The target was a putative pre-16S rRNA nuclease from Actinomycetota.

Target sequence: MRCLGLDLGAKRIGVALCDPDERVATPLQVVNRSKTKHDDYVAIRRVVEEYEAQAVVVGLPLNMSGKATAAAQSAMAEAEQLRSVLSVISVPVYVHDERLTTVSADRSLMEMQMKADARRRVVDKVAAAVMLQGFIDHRRNTSDRT

Starting minibinder sequence: HHLSPEEEEREKKREIRFLLSLLAGALKETRKRIEEAKGDPELRRMYIRQYRYYLKLYREQLEELREGGDEDADEFFREAEEYLRFAEEEERQ

Predicted complex (target, then binder):
Amino acid sequence: MRCLGLDLGAKRIGVALCDPDERVATPLQVVNRSKTKHDDYVAIRRVVEEYEAQAVVVGLPLNMSGKATAAAQSAMAEAEQLRSVLSVISVPVYVHDERLTTVSADRSLMEMQMKADARRRVVDKVAAAVMLQGFIDHRRNTSDRT
Amino acid sequence: HHLSPEEEEREKKREIRFLLSLLAGALKETRKRIEEAKGDPELRRMYIRQYRYYLKLYREQLEELREGGDEDADEFFREAEEYLRFAEEEERQ
Repeated sequence: MRCLGLDLGAKRIGVALCDPDERVATPLQVVNRSKTKHDDYVAIRRVVEEYEAQAVVVGLPLNMSGKATAAAQSAMAEAEQLRSVLSVISVPVYVHDERLTTVSADRSLMEMQMKADARRRVVDKVAAAVMLQGFIDHRRNTSDRT
Repeated sequence: HHLSPEEEEREKKREIRFLLSLLAGALKETRKRIEEAKGDPELRRMYIRQYRYYLKLYREQLEELREGGDEDADEFFREAEEYLRFAEEEERQ
């Protein structure tokens, strides 16, 4: 599936895209947060339509112990709201535990403190791509078992 | 307002080094995928393009460190550039 990966930040959403064969995840863009979360999800739906994505993957920033932090709980709640908005175009929403990637949770604290807008945008979309790559790699390994 | 110039410089360097670490991880993983894609030239080209993209981002952030630099990051960059050249030359043969 051509999947859109999302890194849900407080002020920006990092976006990545993978190829239809789920082999390579690439940084795509950043979506600025709007006044309402609903407008954010409408903006994401437009990106899904523009790139003909068949699924969306939301990263969950779990801590090192695997417990759901406030950020992870917020990401899960946003994923549910996004799922409702994307249901009108029949695009499913998956969640992915970011601890299963080679680049993990230290990122969330640094991103919250980072001041340079340009550097933050690069971090956001690269983080989305690393997360999405972890998701598609995991699916490929699981599919090989069956 | 309340950050001294020294404190602002430390924060900037920390931010740059965090992004360099993220990109280094992405580069290392992409290199593994290039090596594992033997027998699939199209897939190998996709990973080489991805490697080149991340390496460009790495170079841009490394240039922002300029004064003081980071010797480990400079060495990593040179080794990654060497690998990219090698992988692209193998593609042509």

All structures and outcomes described here were computed predictions, and none was confirmed by experiment.

In round 1, the mutation Q50A came out behind the starting design in the prediction. Gln50, on the binder's second helix, had rested against the target's Val24 and hydrogen-bonded to the backbone of Ala25. Alanine only grazed Val24 and Thr26, and losing the polar group that reached this strand probably explained the setback. The starting design remained the template.

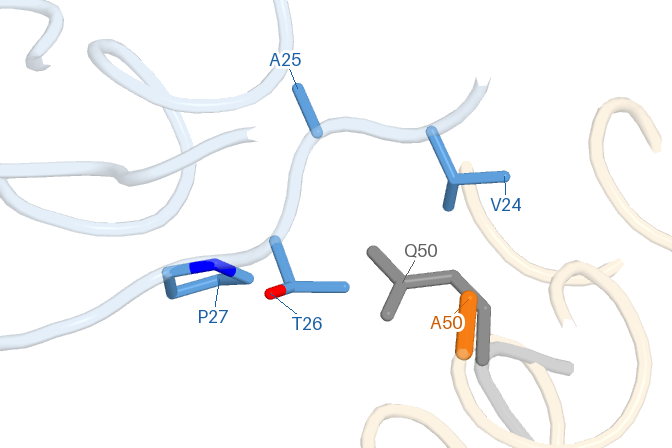
Q50A beside the target's Val24, Ala25, Thr26 and Pro27, with the old side chain in gray, the new one in orange and target residues in blue. Here and below, any dashes link polar atoms that lie close in one sampled model; the text counts only contacts that most of the models share.

Round 2 tried L19Y, which was predicted to be severely damaging. Leu19, on the binder's first helix, had sat against the target's Arg119, Val122 and Val123. With tyrosine, the complex could not be modelled with confidence, so its contacts were unknown. The large ring may have been too bulky for this site.

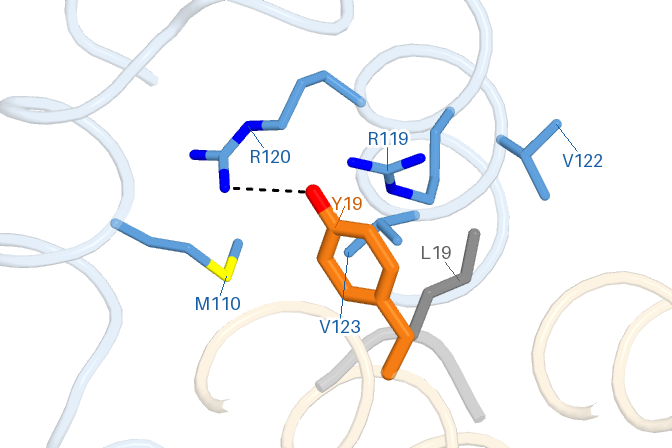
L19Y with the target's Met110, Arg119, Arg120, Val122 and Val123.

L19V, in round 3, came out ahead in the prediction. Of leucine's target partners, valine kept only Arg119, and the binder also lost the packing of Arg14 on Met110 and of Gln61 on Arg119. These losses did not explain the gain, although a preference for a compact side chain would fit both mutations at position 19. This variant became the template.

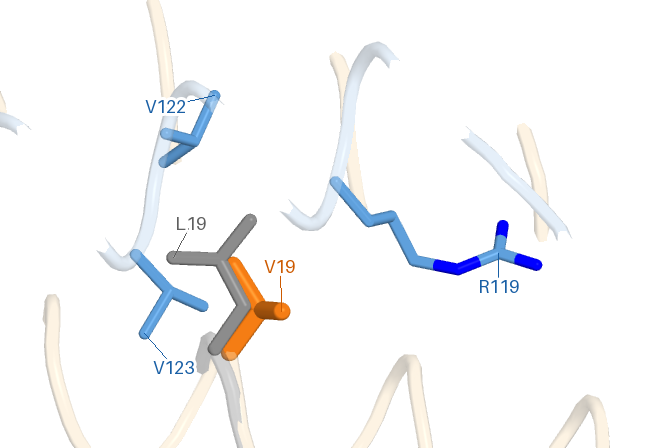
L19V with the target's Arg119, Val122 and Val123.

Round 4 combined F18L and Y54F, and the pair was predicted to be damaging. On the binder's first helix, Phe18 had lain against the target's Met110 and Val123, whereas leucine merely brushed Met114. On the second helix, Phe54 preserved tyrosine's contacts with Pro27 and Val126. The loss of hydrophobic packing at position 18 seemed the likelier cause, but neither mutation was tested alone, and both were dropped.

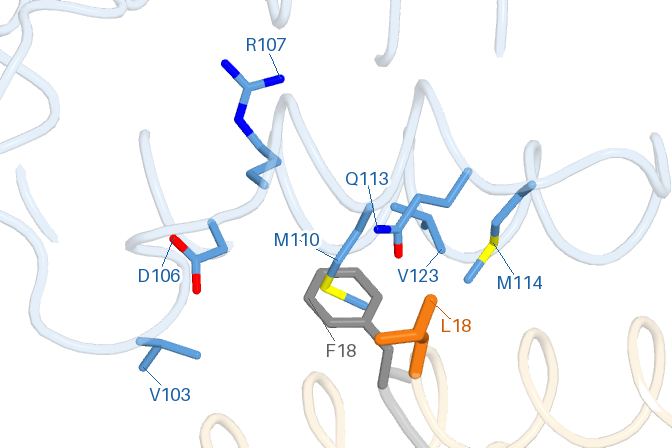
F18L amid target residues including Arg107, Met110, Met114 and Val123.

With K12A, round 5 fell behind the template in the prediction. Both lysine and alanine at this first-helix position made only glancing contact with the target's Arg119, and the binder's Glu15 even gained a hydrogen bond to the backbone of Ala116. The contacts offered no clear reason for the decline. Lys12 stayed.

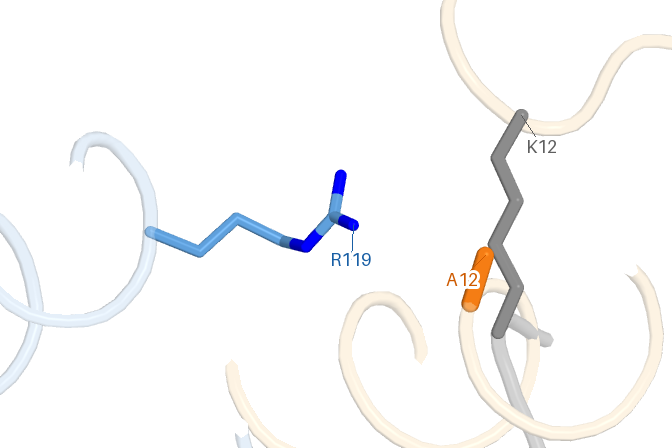
K12A near the target's Arg119.

Round 6 paired Q50F with E64K and came out far behind in the prediction. The binder's Gln50 had hydrogen-bonded to the target's Ala25 backbone, and Glu64, further along the second helix, had formed a salt bridge with Arg119. The variant yielded no reliable binding arrangement. Phenylalanine could not supply that side-chain hydrogen bond, and lysine would have put a positive charge near an arginine, so either or both could have been responsible.

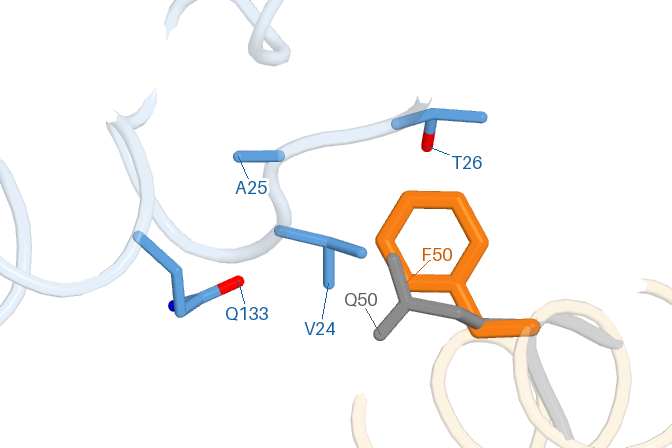
Q50F, with the variant laid onto the earlier design's pose, beside the target's Val24, Ala25, Thr26 and Gln133.

F18W and R33Y, made together in round 7, were predicted to be strongly damaging. The binder's Trp18 lay against the target's Arg107, Met110 and Met114, but lost phenylalanine's contact with Val123. Further along the first helix, Tyr33 still touched Gln133 and exchanged arginine's salt bridge with Asp137 for packing and a hydrogen bond. The missing charge pair or the larger ring at position 18 may have been costly, but the effects could not be separated.

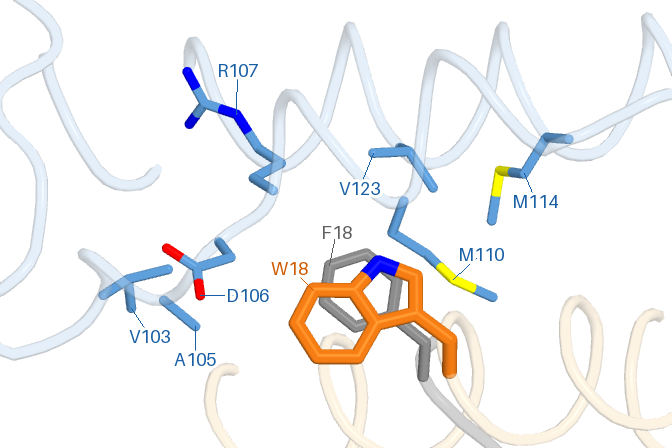
F18W amid target residues including Arg107, Met110, Met114 and Val123.

In round 8, the prediction put E15Y far behind the template. Glu15, on the binder's first helix, had packed against the target's Met114 and Arg119, hydrogen-bonded to the Lys115 backbone and formed a salt bridge with Arg119. Tyrosine only leaned on Arg119 and Arg120, and the binder's Lys12 now lay close to the like-charged Arg119. This basic patch appeared to need a well-placed carboxylate.

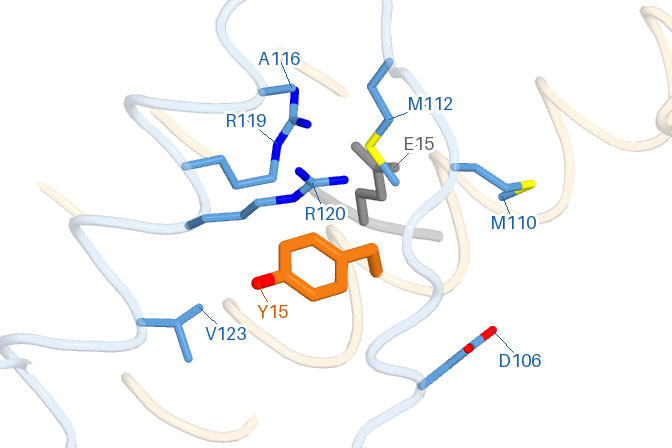
E15Y amid target residues including Met110, Ala116, Arg119 and Arg120.

Round 9 introduced M46D, which was predicted to be tolerated, with little change either way. Met46, on the binder's second helix, had touched the target's Asp19 and Val24. Aspartate kept the Val24 contact and formed a salt bridge with Arg23, while the binder's Glu15 stopped packing against Arg119. The new charge pair may have offset the lost packing. The template kept methionine.

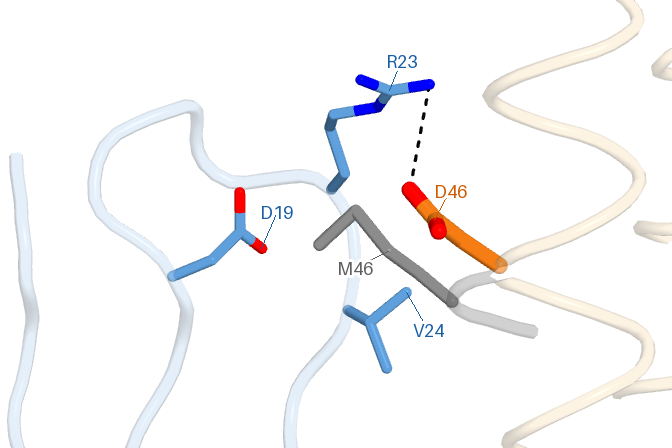
M46D with the target's Asp19, Arg23 and Val24.

The combination of E11R and Q50N in round 10 was predicted to be advantageous. Glu11, early in the binder's first helix, had had no consistent partner, whereas arginine lay against the target's Lys115 despite their like charges. Asn50 retained the hydrogen bond to the Ala25 backbone and also packed against and hydrogen-bonded to Thr26. The binder's Tyr53 gained a hydrogen bond to Lys125. The shorter amide plausibly suited the strand better, though its contribution was not isolated. Both mutations entered the template.

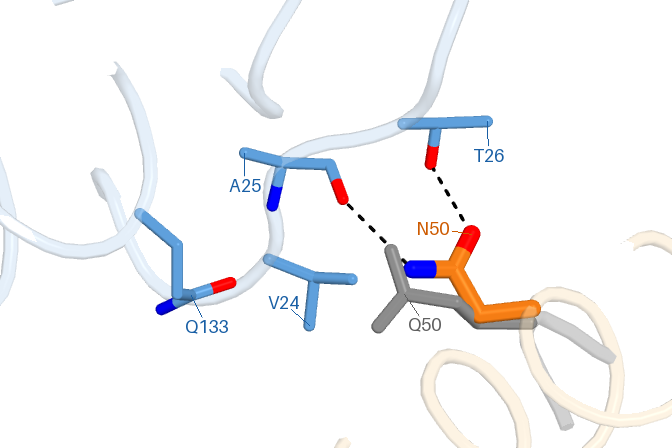
Q50N with the target's Val24, Ala25, Thr26 and Gln133.

Round 11 tested R33Q, and it came out behind in the prediction. The binder's Arg33 had rested on the target's Gln133 and formed a salt bridge with Asp137, although it also lay near the positive Arg140. Glutamine hardly reached Gln133 or Asp137, and the binder's Leu22 lost contact with Val103. The salt bridge seemed to outweigh any repulsion, consistent with the earlier result for the variant containing Tyr33. Arg33 was retained.

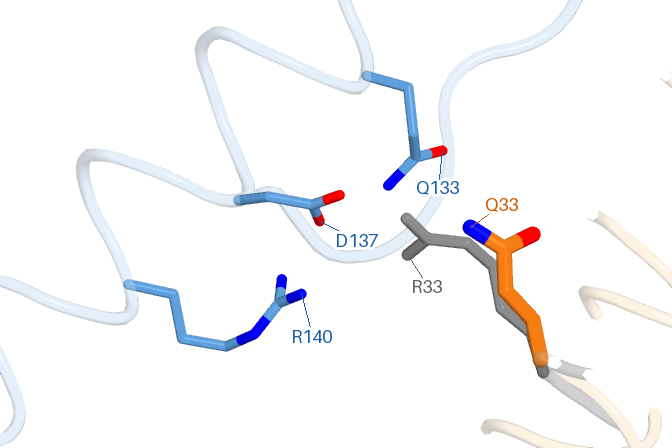
R33Q with the target's Gln133, Asp137 and Arg140.

A26Q came out ahead in the prediction in round 12. Ala26, on the binder's first helix, had made no lasting contact, while glutamine reached the target's Val126. No new hydrogen bond appeared, so the benefit probably came from the longer side chain covering more of this hydrophobic surface. Gln26 joined Arg11, Val19 and Asn50 in the template.

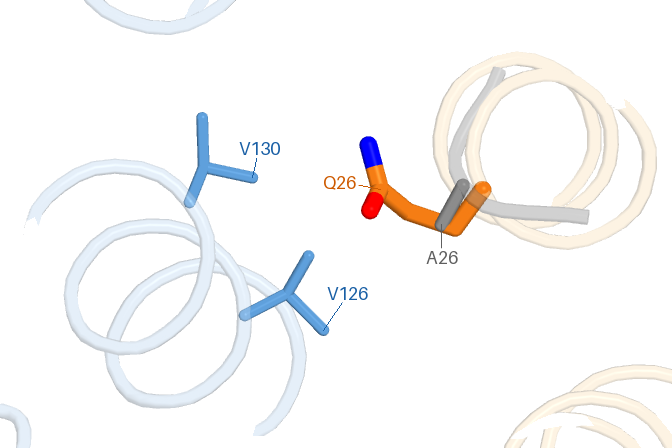
A26Q with the target's Val126 and Val130.

In round 13, R11Q together with I16T was predicted to be tolerated, finishing about level with the template. The binder's Gln11 gave up arginine's contact with the target's Lys115, along with the close approach of like charges, and Thr16 only skimmed Arg119, where isoleucine had packed. Nearby, the binder's Phe18 traded Met114 for Leu109, and Leu22 reached Met110. Neither Arg11 nor Ile16 seemed essential, although opposing effects could have cancelled. The template was unchanged.

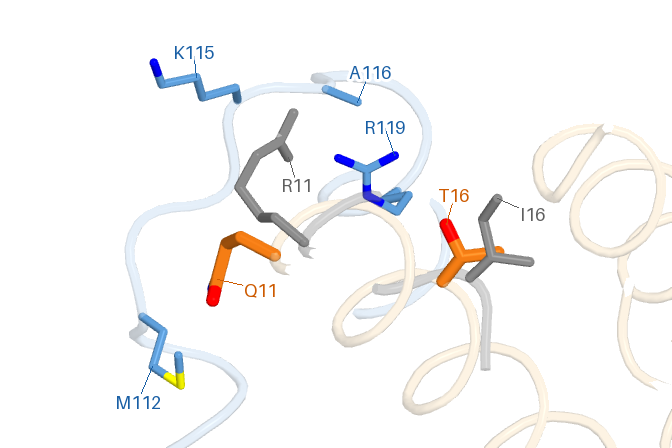
R11Q and I16T with the target's Met112, Lys115, Ala116 and Arg119.

M46E, the mutation in round 14, was predicted to be damaging. In this template, the binder's Met46 touched the target's Asp19, Arg23 and Val24, and glutamate kept only Val24. The binder's Asn50 also stopped packing against Thr26, though Glu8 gained a salt bridge with Lys115. Unlike aspartate in round 9, glutamate did not pair with Arg23, which may have left the lost packing uncompensated. Met46 stayed.

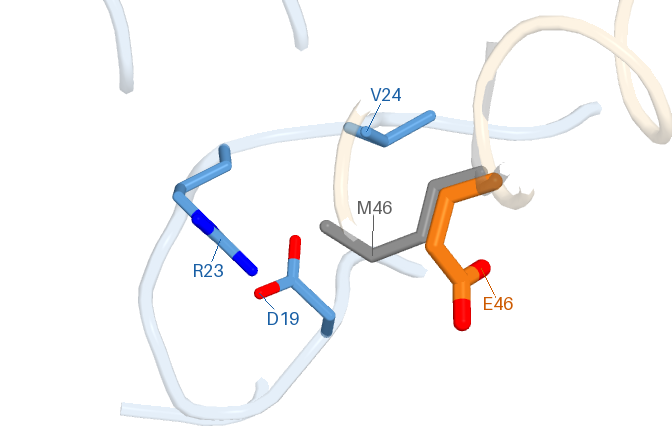
M46E with the target's Asp19, Arg23 and Val24.

Round 15 brought E15D and L43R, which together came out behind in the prediction. The binder's Asp15 still touched the target's Met114 but lost the Lys115 backbone hydrogen bond and its hold on Arg119, suggesting that the right charge also needed enough reach. On the second helix, Arg43 packed against Arg23 as leucine had, but brought a positive charge close to Arg140. Either change could have hurt, and neither was kept.

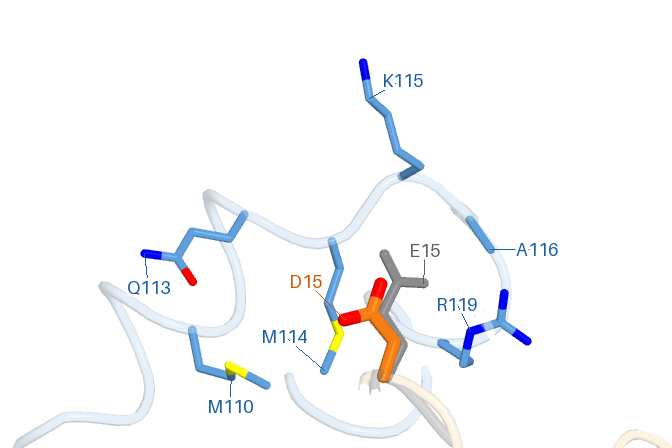
E15D amid target residues including Met114, Lys115, Ala116 and Arg119.

E64V left the prediction essentially unchanged in round 16. The binder's Glu64 had formed a salt bridge with the target's Arg119, which valine scarcely touched. That bridge therefore appeared dispensable, perhaps because Glu15 already paired with the same arginine. The template retained Glu64.

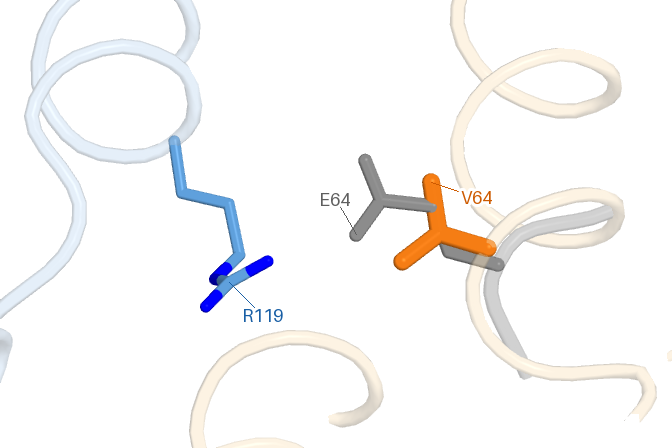
E64V near the target's Arg119.

Round 17 tried L23A, which was predicted to be tolerated, with no clear gain or loss. Leu23, on the binder's first helix, had rested against the target's Val122, while alanine had no regular partner. The binder's Val19, which by now also touched Val122, lost that contact, and Tyr53 lost its hydrogen bond to Lys125. However, the binder's Leu57 now packed against Val122 and may have compensated. The mutation was not carried forward.

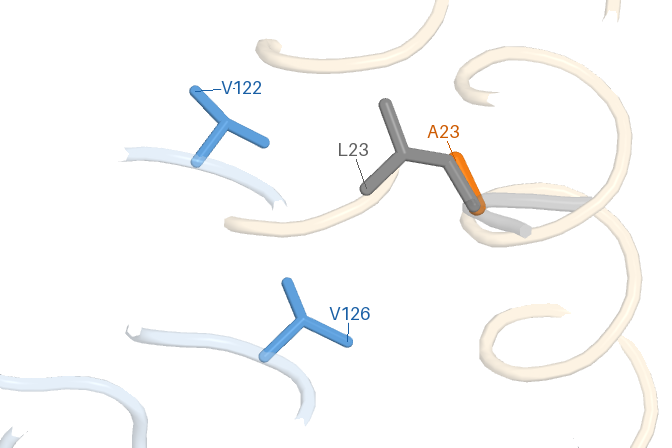
L23A with the target's Val122 and Val126.

In round 18, Y54I was predicted to be highly damaging. The binder's Tyr54 had lain against the target's Pro27, whereas isoleucine made no consistent target contact, and the binder's Val19 also lost Val122. Aromatic rings often pack well on proline, and phenylalanine had preserved this contact in round 4, so the shorter, branched side chain probably lacked the necessary shape and reach. Tyr54 was retained.

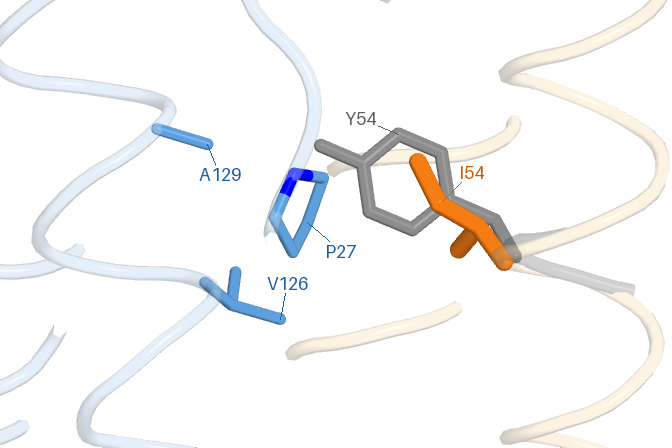
Y54I with the target's Pro27, Val126 and Ala129.

The best design was the template from round 12, carrying E11R, L19V, A26Q and Q50N. It came out far ahead of the starting design in the prediction, and its interface was modelled with confidence.

Final minibinder sequence: HHLSPEEEERRKKREIRFVLSLLAGQLKETRKRIEEAKGDPELRRMYIRNYRYYLKLYREQLEELREGGDEDADEFFREAEEYLRFAEEEERQ

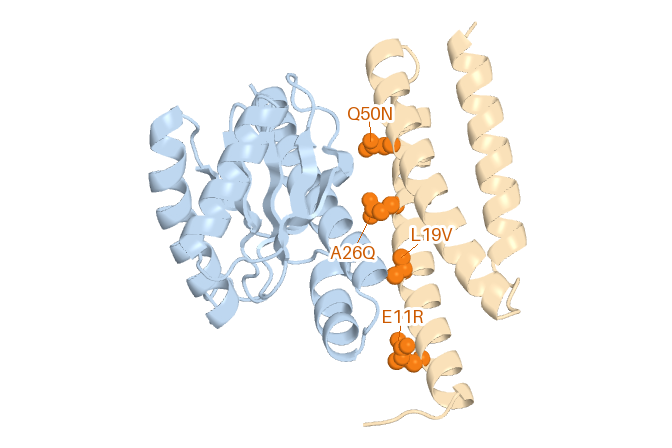
The whole final complex, with the target in pale blue, the binder in pale orange and the side chains that differ from the start as orange spheres.

Along the binder's first helix, the predictions favored hydrophobic packing flanked by charge pairs. Glu15 supplied an acid long enough to engage the target's Arg119 and Lys115 backbone, and Arg33 supplied a positive charge for Asp137. Between them, a compact valine at position 19 and a glutamine reaching Val126 from position 26 were each predicted to help. The binder's Phe18 and Leu22 covered the target's Met110, Met114 and nearby valines, although Phe18 was only varied alongside other mutations and Leu22 was never varied.

Along the second helix, the predictions favored an amide at position 50 to hydrogen-bond with the target's strand at Ala25, with asparagine also reaching Thr26, and an aromatic ring at position 54 against Pro27. Position 46 accepted methionine, or an aspartate that paired with the target's Arg23. Binder positions 23 and 64, and possibly 11 and 16, appeared more forgiving. The predictions argued against tyrosine at 15 or 19, alanine at 12 or 50, glutamine at 33, glutamate at 46 and isoleucine at 54.